Researcher: The target is a DUF2249 domain-containing protein from Nitrobacteraceae.

Target sequence: MHGNAGLQKIIDVRQIARPMRHALIFDTFEQIGHEGSFDIVSDHNPRPLHYLFDVKYPGAFTWDYVESGPDVWRVRIGRAAVQSQAANPVTQAGHAGPLA

Starting nanobody: QVQLVESGGGLVQAGGSLRLSCVVSGSVSGINYMGWYRQAPGKQRELVAAITGTDKLIYVDSVKGRFTISKDNAKKTVYLQMNSLKPEDTADYFCNLNSFNPRIGIVWGQGTQVTVSS

Structure prediction before any mutation:
């Protein structure tokens, strides 16, 4: 179990205007730290959002249903550590040189 | 206790401008967004503009190019600059704040009236 020692961050999208929902959710995901998470609360299964996460952050997020309807859907979205999926030299192991 | 206080509303002729202010009092952590909504008589409250915790700006189509949301963190204030006002912009304008902290949740101001005469 990762995350903070305090209260779980929650976005209740039922209280948020529809044009803002996805923008706020993605903004929140980008703000959470390594191994951070937040919950969304909805009146429907957010399958379109799940698909968008797969497209936008492939392999970089977690998706866990905390509550599965029929009236209330709660999903815990977290950041997963997928650092080497693209051959990124910044993620290489070993020393950078004599100064290291 | 968190409170939002709007000001800057009034009566203005079509084509005119107004600047609304929303001052946050009290201690708030974990701001998801701050924004402006409006409610005309007999209509549901609707989003106008919002600014997220990372300064992303969101506008509804009907105000794009005419309204600008901005903030001043030192003054704990969010602004809505309203230009090229139209009679259909007449409404009560409400500031709101959403916090990731579920104990705070959503906070609304009491509103400021904007009346645009033709």
């Amino acid at each position: 179990m990762h995350g903070n020692a305090g209260l779980q961050k929650i976005i209740d999208v039922r209280q948020i205007a529809r044009p803002m929902r996805h923008a706020l959710i993605f903004d929140t995901f980008e703000q959470i730290g390594h191994e951070g998470s937040f919950d969304i609360v909805s009146d429907h299964n957010p399958r379109p959002l799940h698909y968008l996460f797969d497209v936008k952050y492939p392999g970089a997020f977690t998706w866990d249903y905390v509550e599965s309807g029929p009236d209330v859907w709660r999903v815990r979205i977290g950041r997963a550590a997928v650092q080497s999926q693209a051959a990124n030299p910044v993620t290489q192991a070993g020393h950078a040189g004599p100064l290291a | 206790q968190v409170q939002l206080v709007e000001s800057g509303g009034g009566l203005v002729q079509a084509g005119g401008s107004l600047r609304l202010s929303c001052v946050v009092s009290g201690s708030v952590s974990g701001i998801n967004y701050m924004g402006w909504y409006r409610q005309a008589p007999g209509k549901q409250r609707e989003l106008v503009a919002a600014i997220t915790g990372t300064d992303k700006l969101i506008y509804v189509d009907s105000v794009k190019g005419r309204f600008t949301i901005s903030k001043d963190n030192a003054k704990k204030t969010v602004y809505l600059q309203m230009n090229s006002l139209k009679p259909e912009d007449t409404a009560d304008y409400f500031c709101n704040l959403n916090s990731f902290n579920p104990r705070i949740g959503i906070v609304w101001g009491q509103g400021t009236q904007v009346t645009v005469s033709s």

Modeller: All structures and outcomes here are computed, with each effect judged by a prediction model's interface score and nothing measured in a lab.

Researcher: What does the first step, F100R in the binder's CDR3, do?

Modeller: It ranks far worse, so the starting design remains the template. F100 lies against target K9, I11 and T28, and its backbone hydrogen-bonds to that of target I10. With arginine, the binder cannot be placed reliably. A positive charge is probably a poor substitute for a nonpolar ring beside a lysine and an isoleucine.

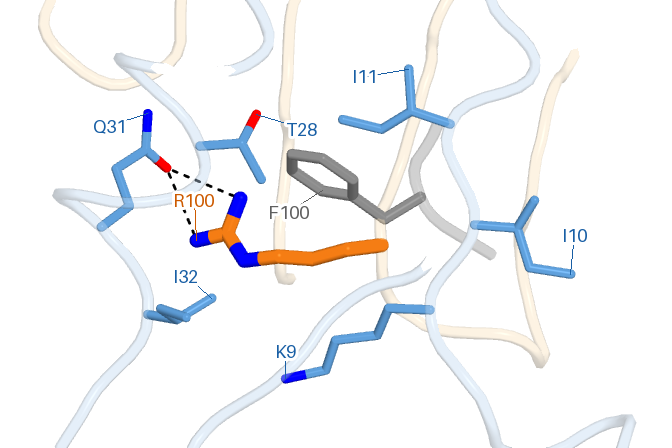
F100R, with the old side chain gray, the new one orange, and target residues including K9, I11 and T28 blue. In every panel, a dashed line is a polar contact in that particular model; the description keeps to bonds found in a majority of the models.

Researcher: And G30N/T54N/K56L/I104Y?

Modeller: Predicted binding is stronger, and this becomes the template. In CDR2, K56 had salt bridges to target D27 and E30, whereas L56 rests against target A23 and D27. Binder position 54 loses its hydrogen bond to target D27 but stays against Q31. Target L24 now meets binder N32 instead of T52, while binder positions 30 and 104 make no lasting contact before or after. Leucine may suit the nonpolar parts of this helix, but no single swap can take the credit.

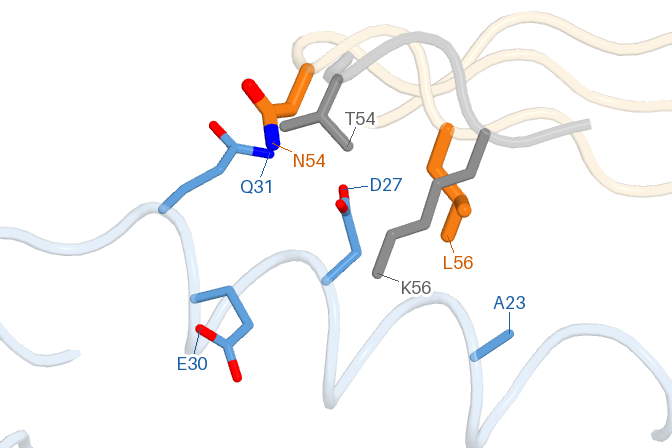
K56L and T54N beside target A23, D27, E30 and Q31.

Researcher: How does S29F/Y33F/L56K/I106N fare?

Modeller: It is inferior by the score and is dropped. In CDR1, position 29 stays off the target, and F33 keeps the tyrosine's contacts with target I16, M20 and L24. Binder K56 touches target D27 but loses A23, and binder N106 hydrogen-bonds to the backbone of target Q15. The lost leucine contact may matter, though this step cannot separate the swaps.

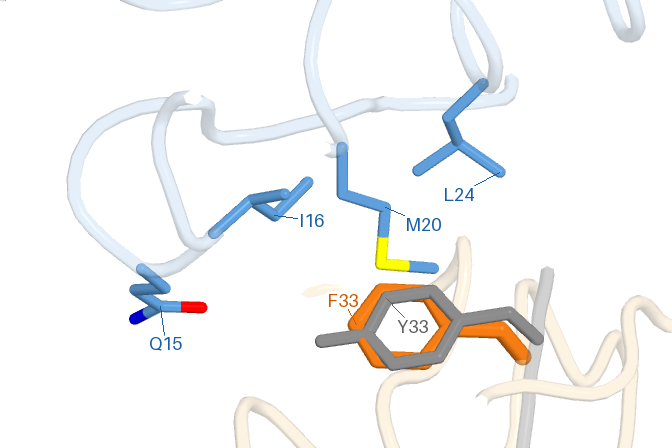
Y33F among target Q15, I16, M20 and L24.

Researcher: What about I106N alone?

Modeller: Computed binding goes up, and the swap joins the template. This CDR3 isoleucine simply leaned on target Q15. Asparagine keeps that contact and adds a hydrogen bond to the same residue's backbone, which plausibly explains the gain.

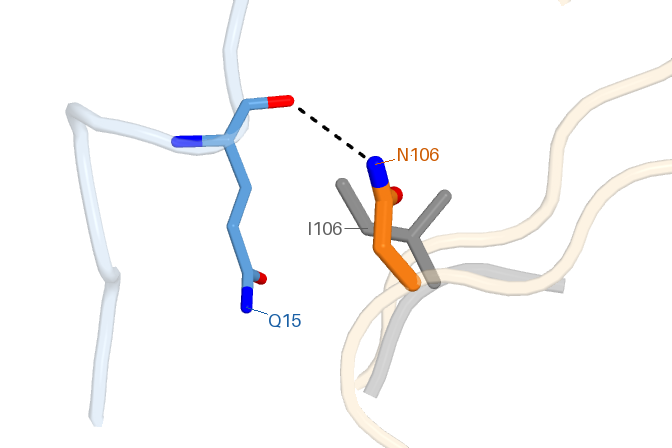
I106N next to target Q15.

Researcher: And Y33F alone?

Modeller: That ranks better and is carried forward. Y33 touched target I16, M20 and L24, but without the hydroxyl the binder repositions, and F33 keeps only L24. Binder N32 gains contact with target K9 and hydrogen bonds to target T28 and Q31. Binder Y37 and L47 leave target A17, and F100 loses its backbone bond to target I10. The benefit may come from this whole rearrangement. Since I106N and Y33F both help, S29F, L56K or the pair probably caused the earlier setback.

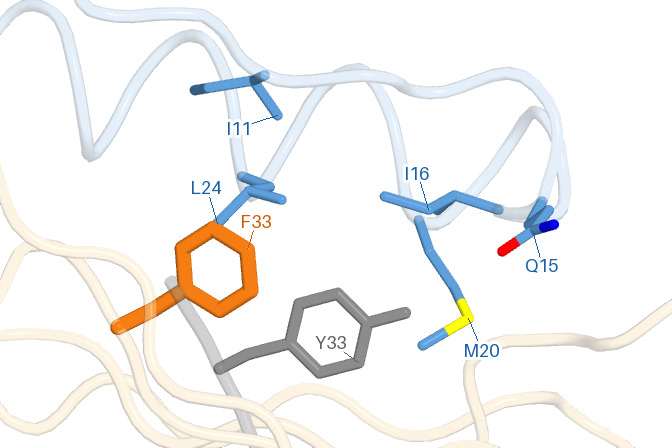
Y33F with target I11, Q15, I16, M20 and L24.

Researcher: What happens with T52Y in CDR2?

Modeller: It is predicted to be very damaging, so T52 stays. The threonine sits against target D27 and hydrogen-bonds to it, while the tyrosine variant has no dependable docking. Both carry a hydroxyl, but tyrosine holds it much farther out, on a ring that may not fit beside the helix.

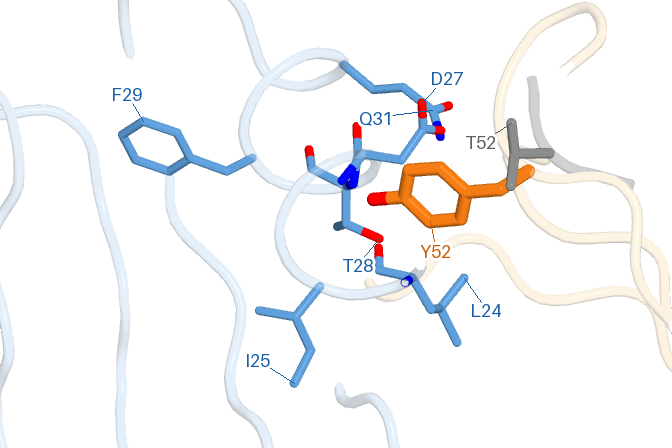
T52Y laid onto the template's pose, near target L24, D27, T28 and Q31.

Researcher: How about Y59Q, also in CDR2?

Modeller: Predicted binding is much weaker, and the template keeps Y59. Either side chain only grazes target M20, so the contacts do not explain the loss.

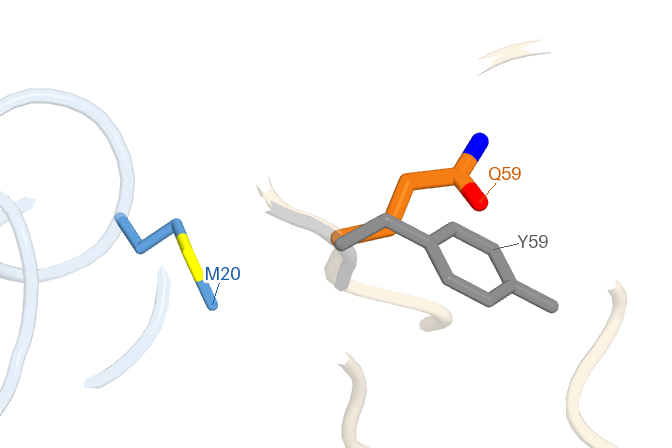
Y59Q beside target M20.

Researcher: What comes of N30G/N54T/L56R/R103E?

Modeller: Computed binding goes down sharply, and none is kept. Binder T54 hydrogen-bonds to target D27, as N54 does in the current pose, and R56 touches D27 as the leucine did. Binder position 30 remains out of contact, and E103 loses the arginine's faint touch on target L7. Elsewhere, hydrogen bonds vanish from binder N32 to target T28 and Q31, and from binder N98 to target K9. Those indirect losses may be the cost, but they cannot be traced to one swap.

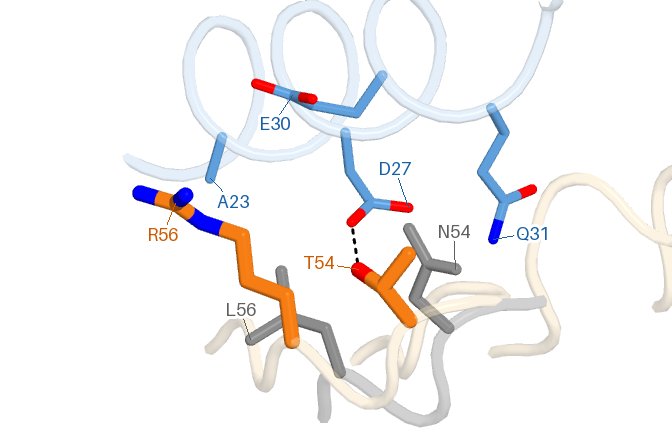
N54T and L56R with target A23, D27, E30 and Q31.

Researcher: And F33M/G53P/Y59W/P102G?

Modeller: It ranks far worse, leaving the template unchanged. Binder F33 and P102 rested on target L24 and L7 respectively, while G53 and Y59 skimmed target Q31 and M20. The variant's placement is too uncertain to read contacts from. Proline restricts a backbone and glycine loosens it, so altered CDR2 and CDR3 shapes are one possible cause.

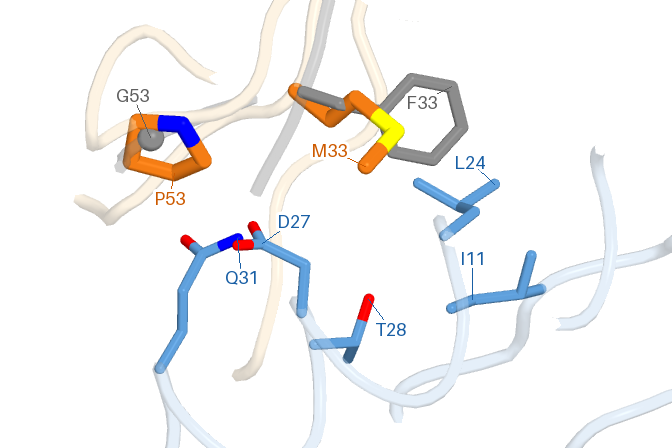
F33M and G53P overlaid on the template's pose, with target I11, L24, D27, T28 and Q31.

Researcher: Where does N32G/F33I/G53R/N98V land?

Modeller: It is far inferior by the score and is set aside. Binder G32 and V98 lose the asparagines' hydrogen bonds to target K9, and G32 also lets go of target T28 and Q31. Binder I33 touches target M20 and L24, while R53 finds no stable partner. The binder shifts, restoring F100's backbone bond to target I10 but breaking one between framework L47 and target Q15. Removing both amides is a plausible cause, though not an isolated one.

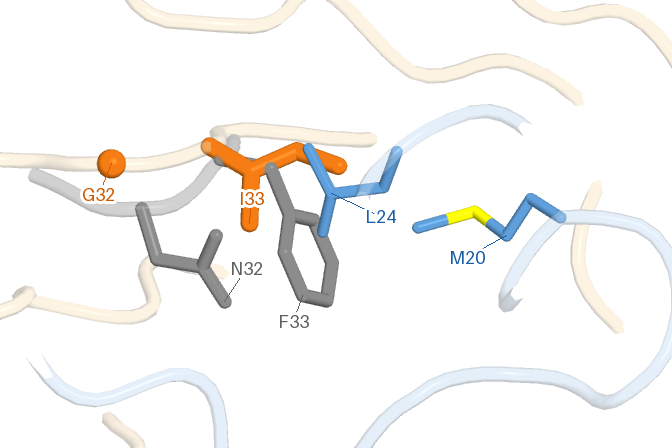
N32G and F33I near target M20 and L24, with the old binder laid onto the new pose.

Researcher: What about T52I/N54H/I58L/P102Y?

Modeller: The set is predicted to be highly damaging and is not adopted. In the template, T52 and N54 hydrogen-bond to target D27, I58 covers target M20, A23 and L24, and P102 meets target L7. No trustworthy complex emerges for the variant. Isoleucine cannot supply threonine's hydrogen bond, but any of the swaps could contribute.

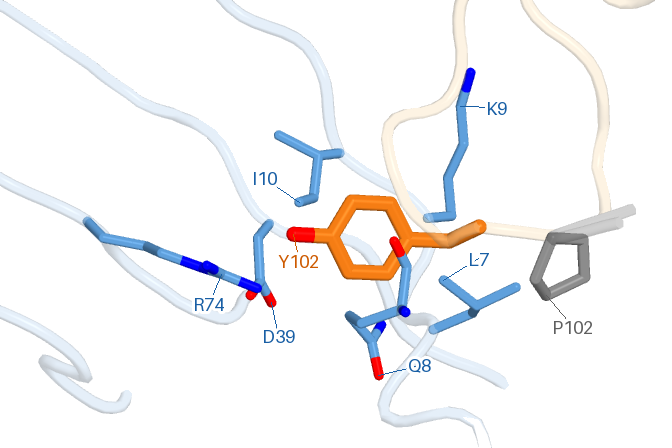
P102Y placed on the template's pose, near target L7, Q8, K9 and I10.

Researcher: What does N98R do in CDR3?

Modeller: Computed binding falls steeply, so N98 stays. Its amide hydrogen-bonds to target K9, whereas the arginine variant has no clear binding position. Arginine is longer, positive and a hydrogen-bond donor, which probably makes it a poor partner for lysine.

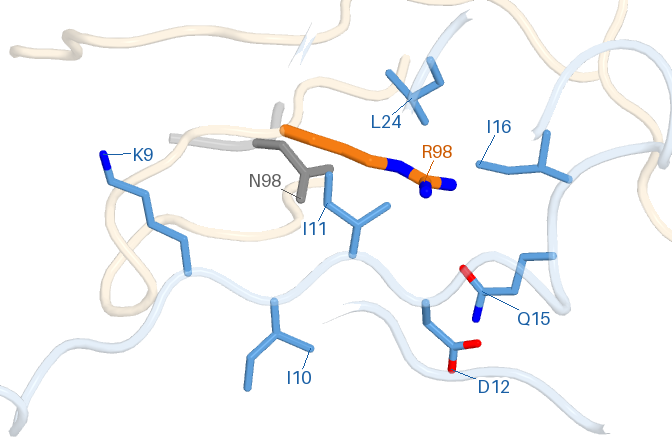
N98R with target residues including K9, I11, D12 and Q15.

Researcher: And N32D/I58T/Y59N/N98Y?

Modeller: This step ranks far worse, and the template holds. It replaces both asparagines that bond to target K9, puts a smaller, polar residue where I58 meets target M20, A23 and L24, and removes the ring at binder position 59. The new contacts cannot be assigned with confidence. Disturbing the polar and nonpolar patches together may be too much.

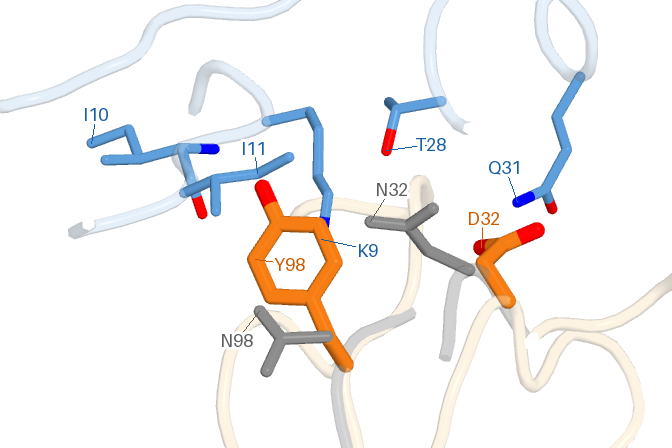
N98Y and N32D superposed on the template's pose, beside target K9, I10, I11, T28 and Q31.

Researcher: How does G53D in CDR2 compare?

Modeller: Predicted binding is weaker, so glycine is retained. G53 just brushes target Q31, and aspartate makes no persistent contact. The binder moves: N32 trades target K9, T28 and Q31 for the backbone of target I10, and F33 regains target I16 and M20. Glycine may allow a loop shape that supports the template's pose.

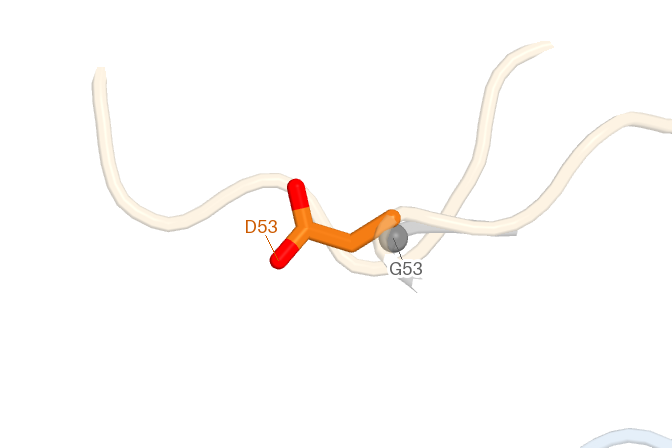
G53D with the old binder laid onto the new pose and no target residue close enough to draw.

Researcher: What about P102S in CDR3?

Modeller: By the score it is much inferior, and proline stays. P102 sits against target L7, while serine only skims target L7 and Q8. Binder N32 also gains a hydrogen bond to target Q31 but no longer nestles against K9. Proline probably supplies both a nonpolar surface and useful loop stiffness.

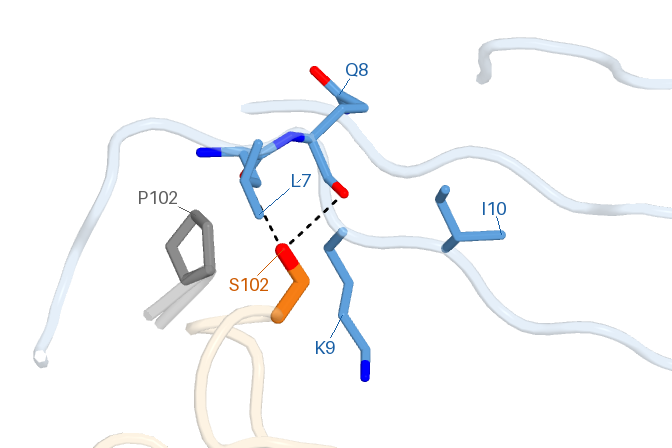
P102S alongside target L7, Q8, K9 and I10.

Researcher: And N54R?

Modeller: It ranks worse and is not kept. N54 hydrogen-bonds to target D27, while arginine forms a salt bridge there and also reaches target E30 and Q31. However, binder N32, N98 and S99 each lose an interaction with target K9. The local gain seems to be outweighed by those losses elsewhere.

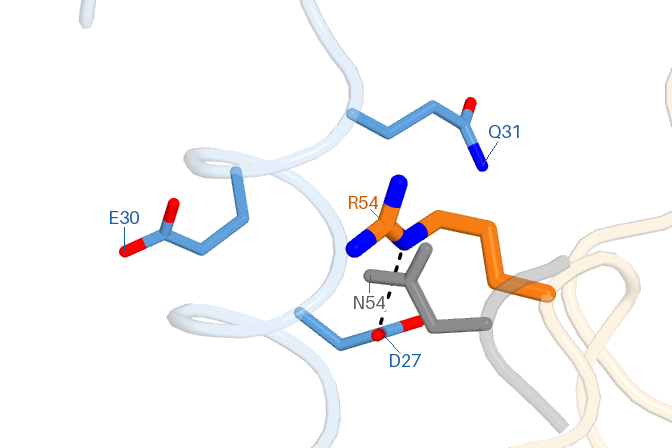
N54R facing target D27, E30 and Q31.

Researcher: What does Y59V give?

Modeller: Computed binding goes down a long way, so Y59 remains. Valine, like tyrosine, hardly reaches target M20. Binder N32 adds a hydrogen bond to target Q31 and loses its close fit against K9, which says little about so large a drop. Since glutamine also fares badly here, the tyrosine may support the binder's own structure.

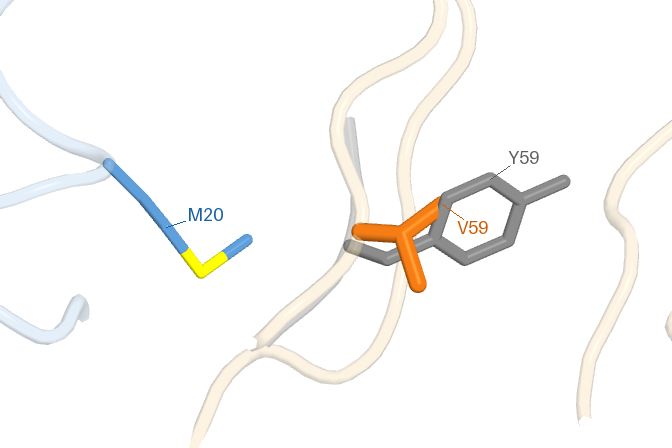
Y59V near target M20.

Researcher: How about I58R/Y59Q/N98D/S99G?

Modeller: Predicted binding is far weaker, and the template is unchanged. Binder I58 lay on target M20, A23 and L24, while N98 and the backbone of S99 bonded to target K9. The variant yields no convincing arrangement. Y59Q is already damaging alone in the predictions, and a charge on the nonpolar patch may add to that. Whether aspartate could suit target K9 is left open.

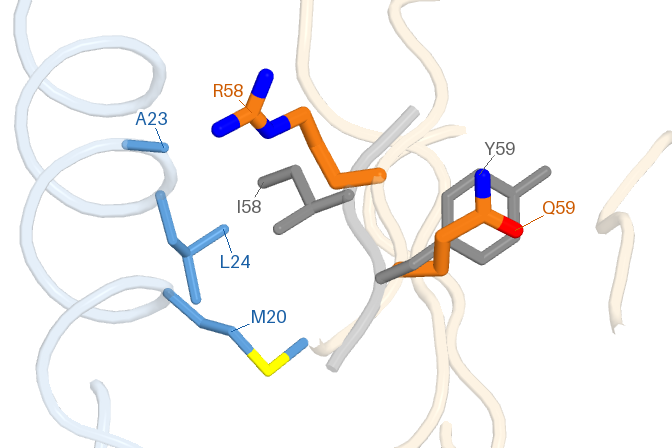
I58R and Y59Q laid onto the template's pose, by target M20, A23 and L24.

Researcher: And I31L/F33W/N54S/P102L?

Modeller: These are predicted to be severely damaging together and are discarded. In the template, I31 lightly touches target Q31, F33 meets target L24, N54 bonds to target D27 and P102 rests on target L7. Where the variant sits is uncertain. Tryptophan's bulk or the loss of proline could be responsible, but neither is isolated here.

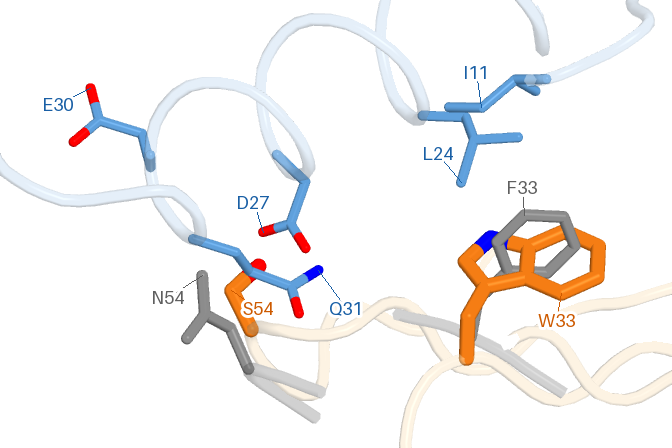
F33W and N54S overlaid on the template's pose, with target I11, L24, D27, E30 and Q31.

Researcher: Which design is best overall?

Modeller: The template carrying G30N/Y33F/T54N/K56L/I104Y/I106N. It ranks far better than the start, and its interface is predicted with confidence.

Final sequence: QVQLVESGGGLVQAGGSLRLSCVVSGSVSNINFMGWYRQAPGKQRELVAAITGNDLLIYVDSVKGRFTISKDNAKKTVYLQMNSLKPEDTADYFCNLNSFNPRYGNVWGQGTQVTVSS

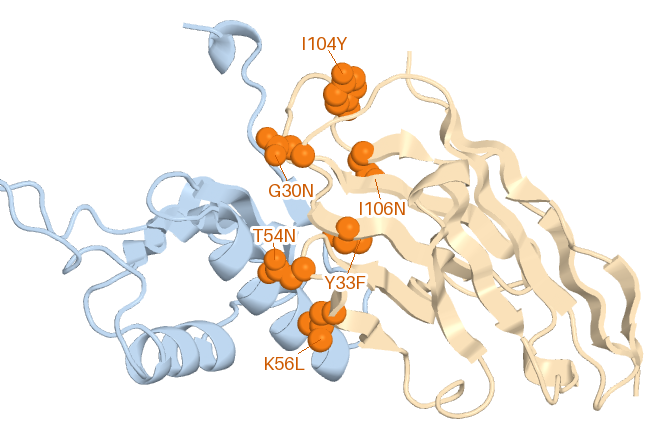
The whole final complex, with the target pale blue, the binder pale orange and side chains that differ from the start as orange spheres.

Researcher: What does this target want from a binder?

Modeller: The predictions favor compact, neutral hydrogen-bonding partners for two charged target residues. Target K9 is met by binder N32, N98 and the backbone of S99, with N32 also reaching target T28 and Q31. Target D27 is met by binder T52 and N54, with L56 alongside.

Around these they favor nonpolar side chains: F33 on target L24, I58 across target M20, A23 and L24, F100 against target K9, T28, Q31 and I32, and P102 on target L7. The framework contributes too, with L47 and V60 on target M20, and R45 and the L47 backbone bonding to target Q15. Binder N106 helps when introduced, although it is not among the final pose's main contacts. The preferences at binder positions 32, 56 and 58 are less certain, because those change only in combinations.

The predictions argue against arginine at binder positions 54, 98 and 100, a bulky ring at 52 and serine at 102. They also favor keeping G53 and Y59, however little these touch the target, and avoiding swaps that gain a local contact at the expense of the network around target K9.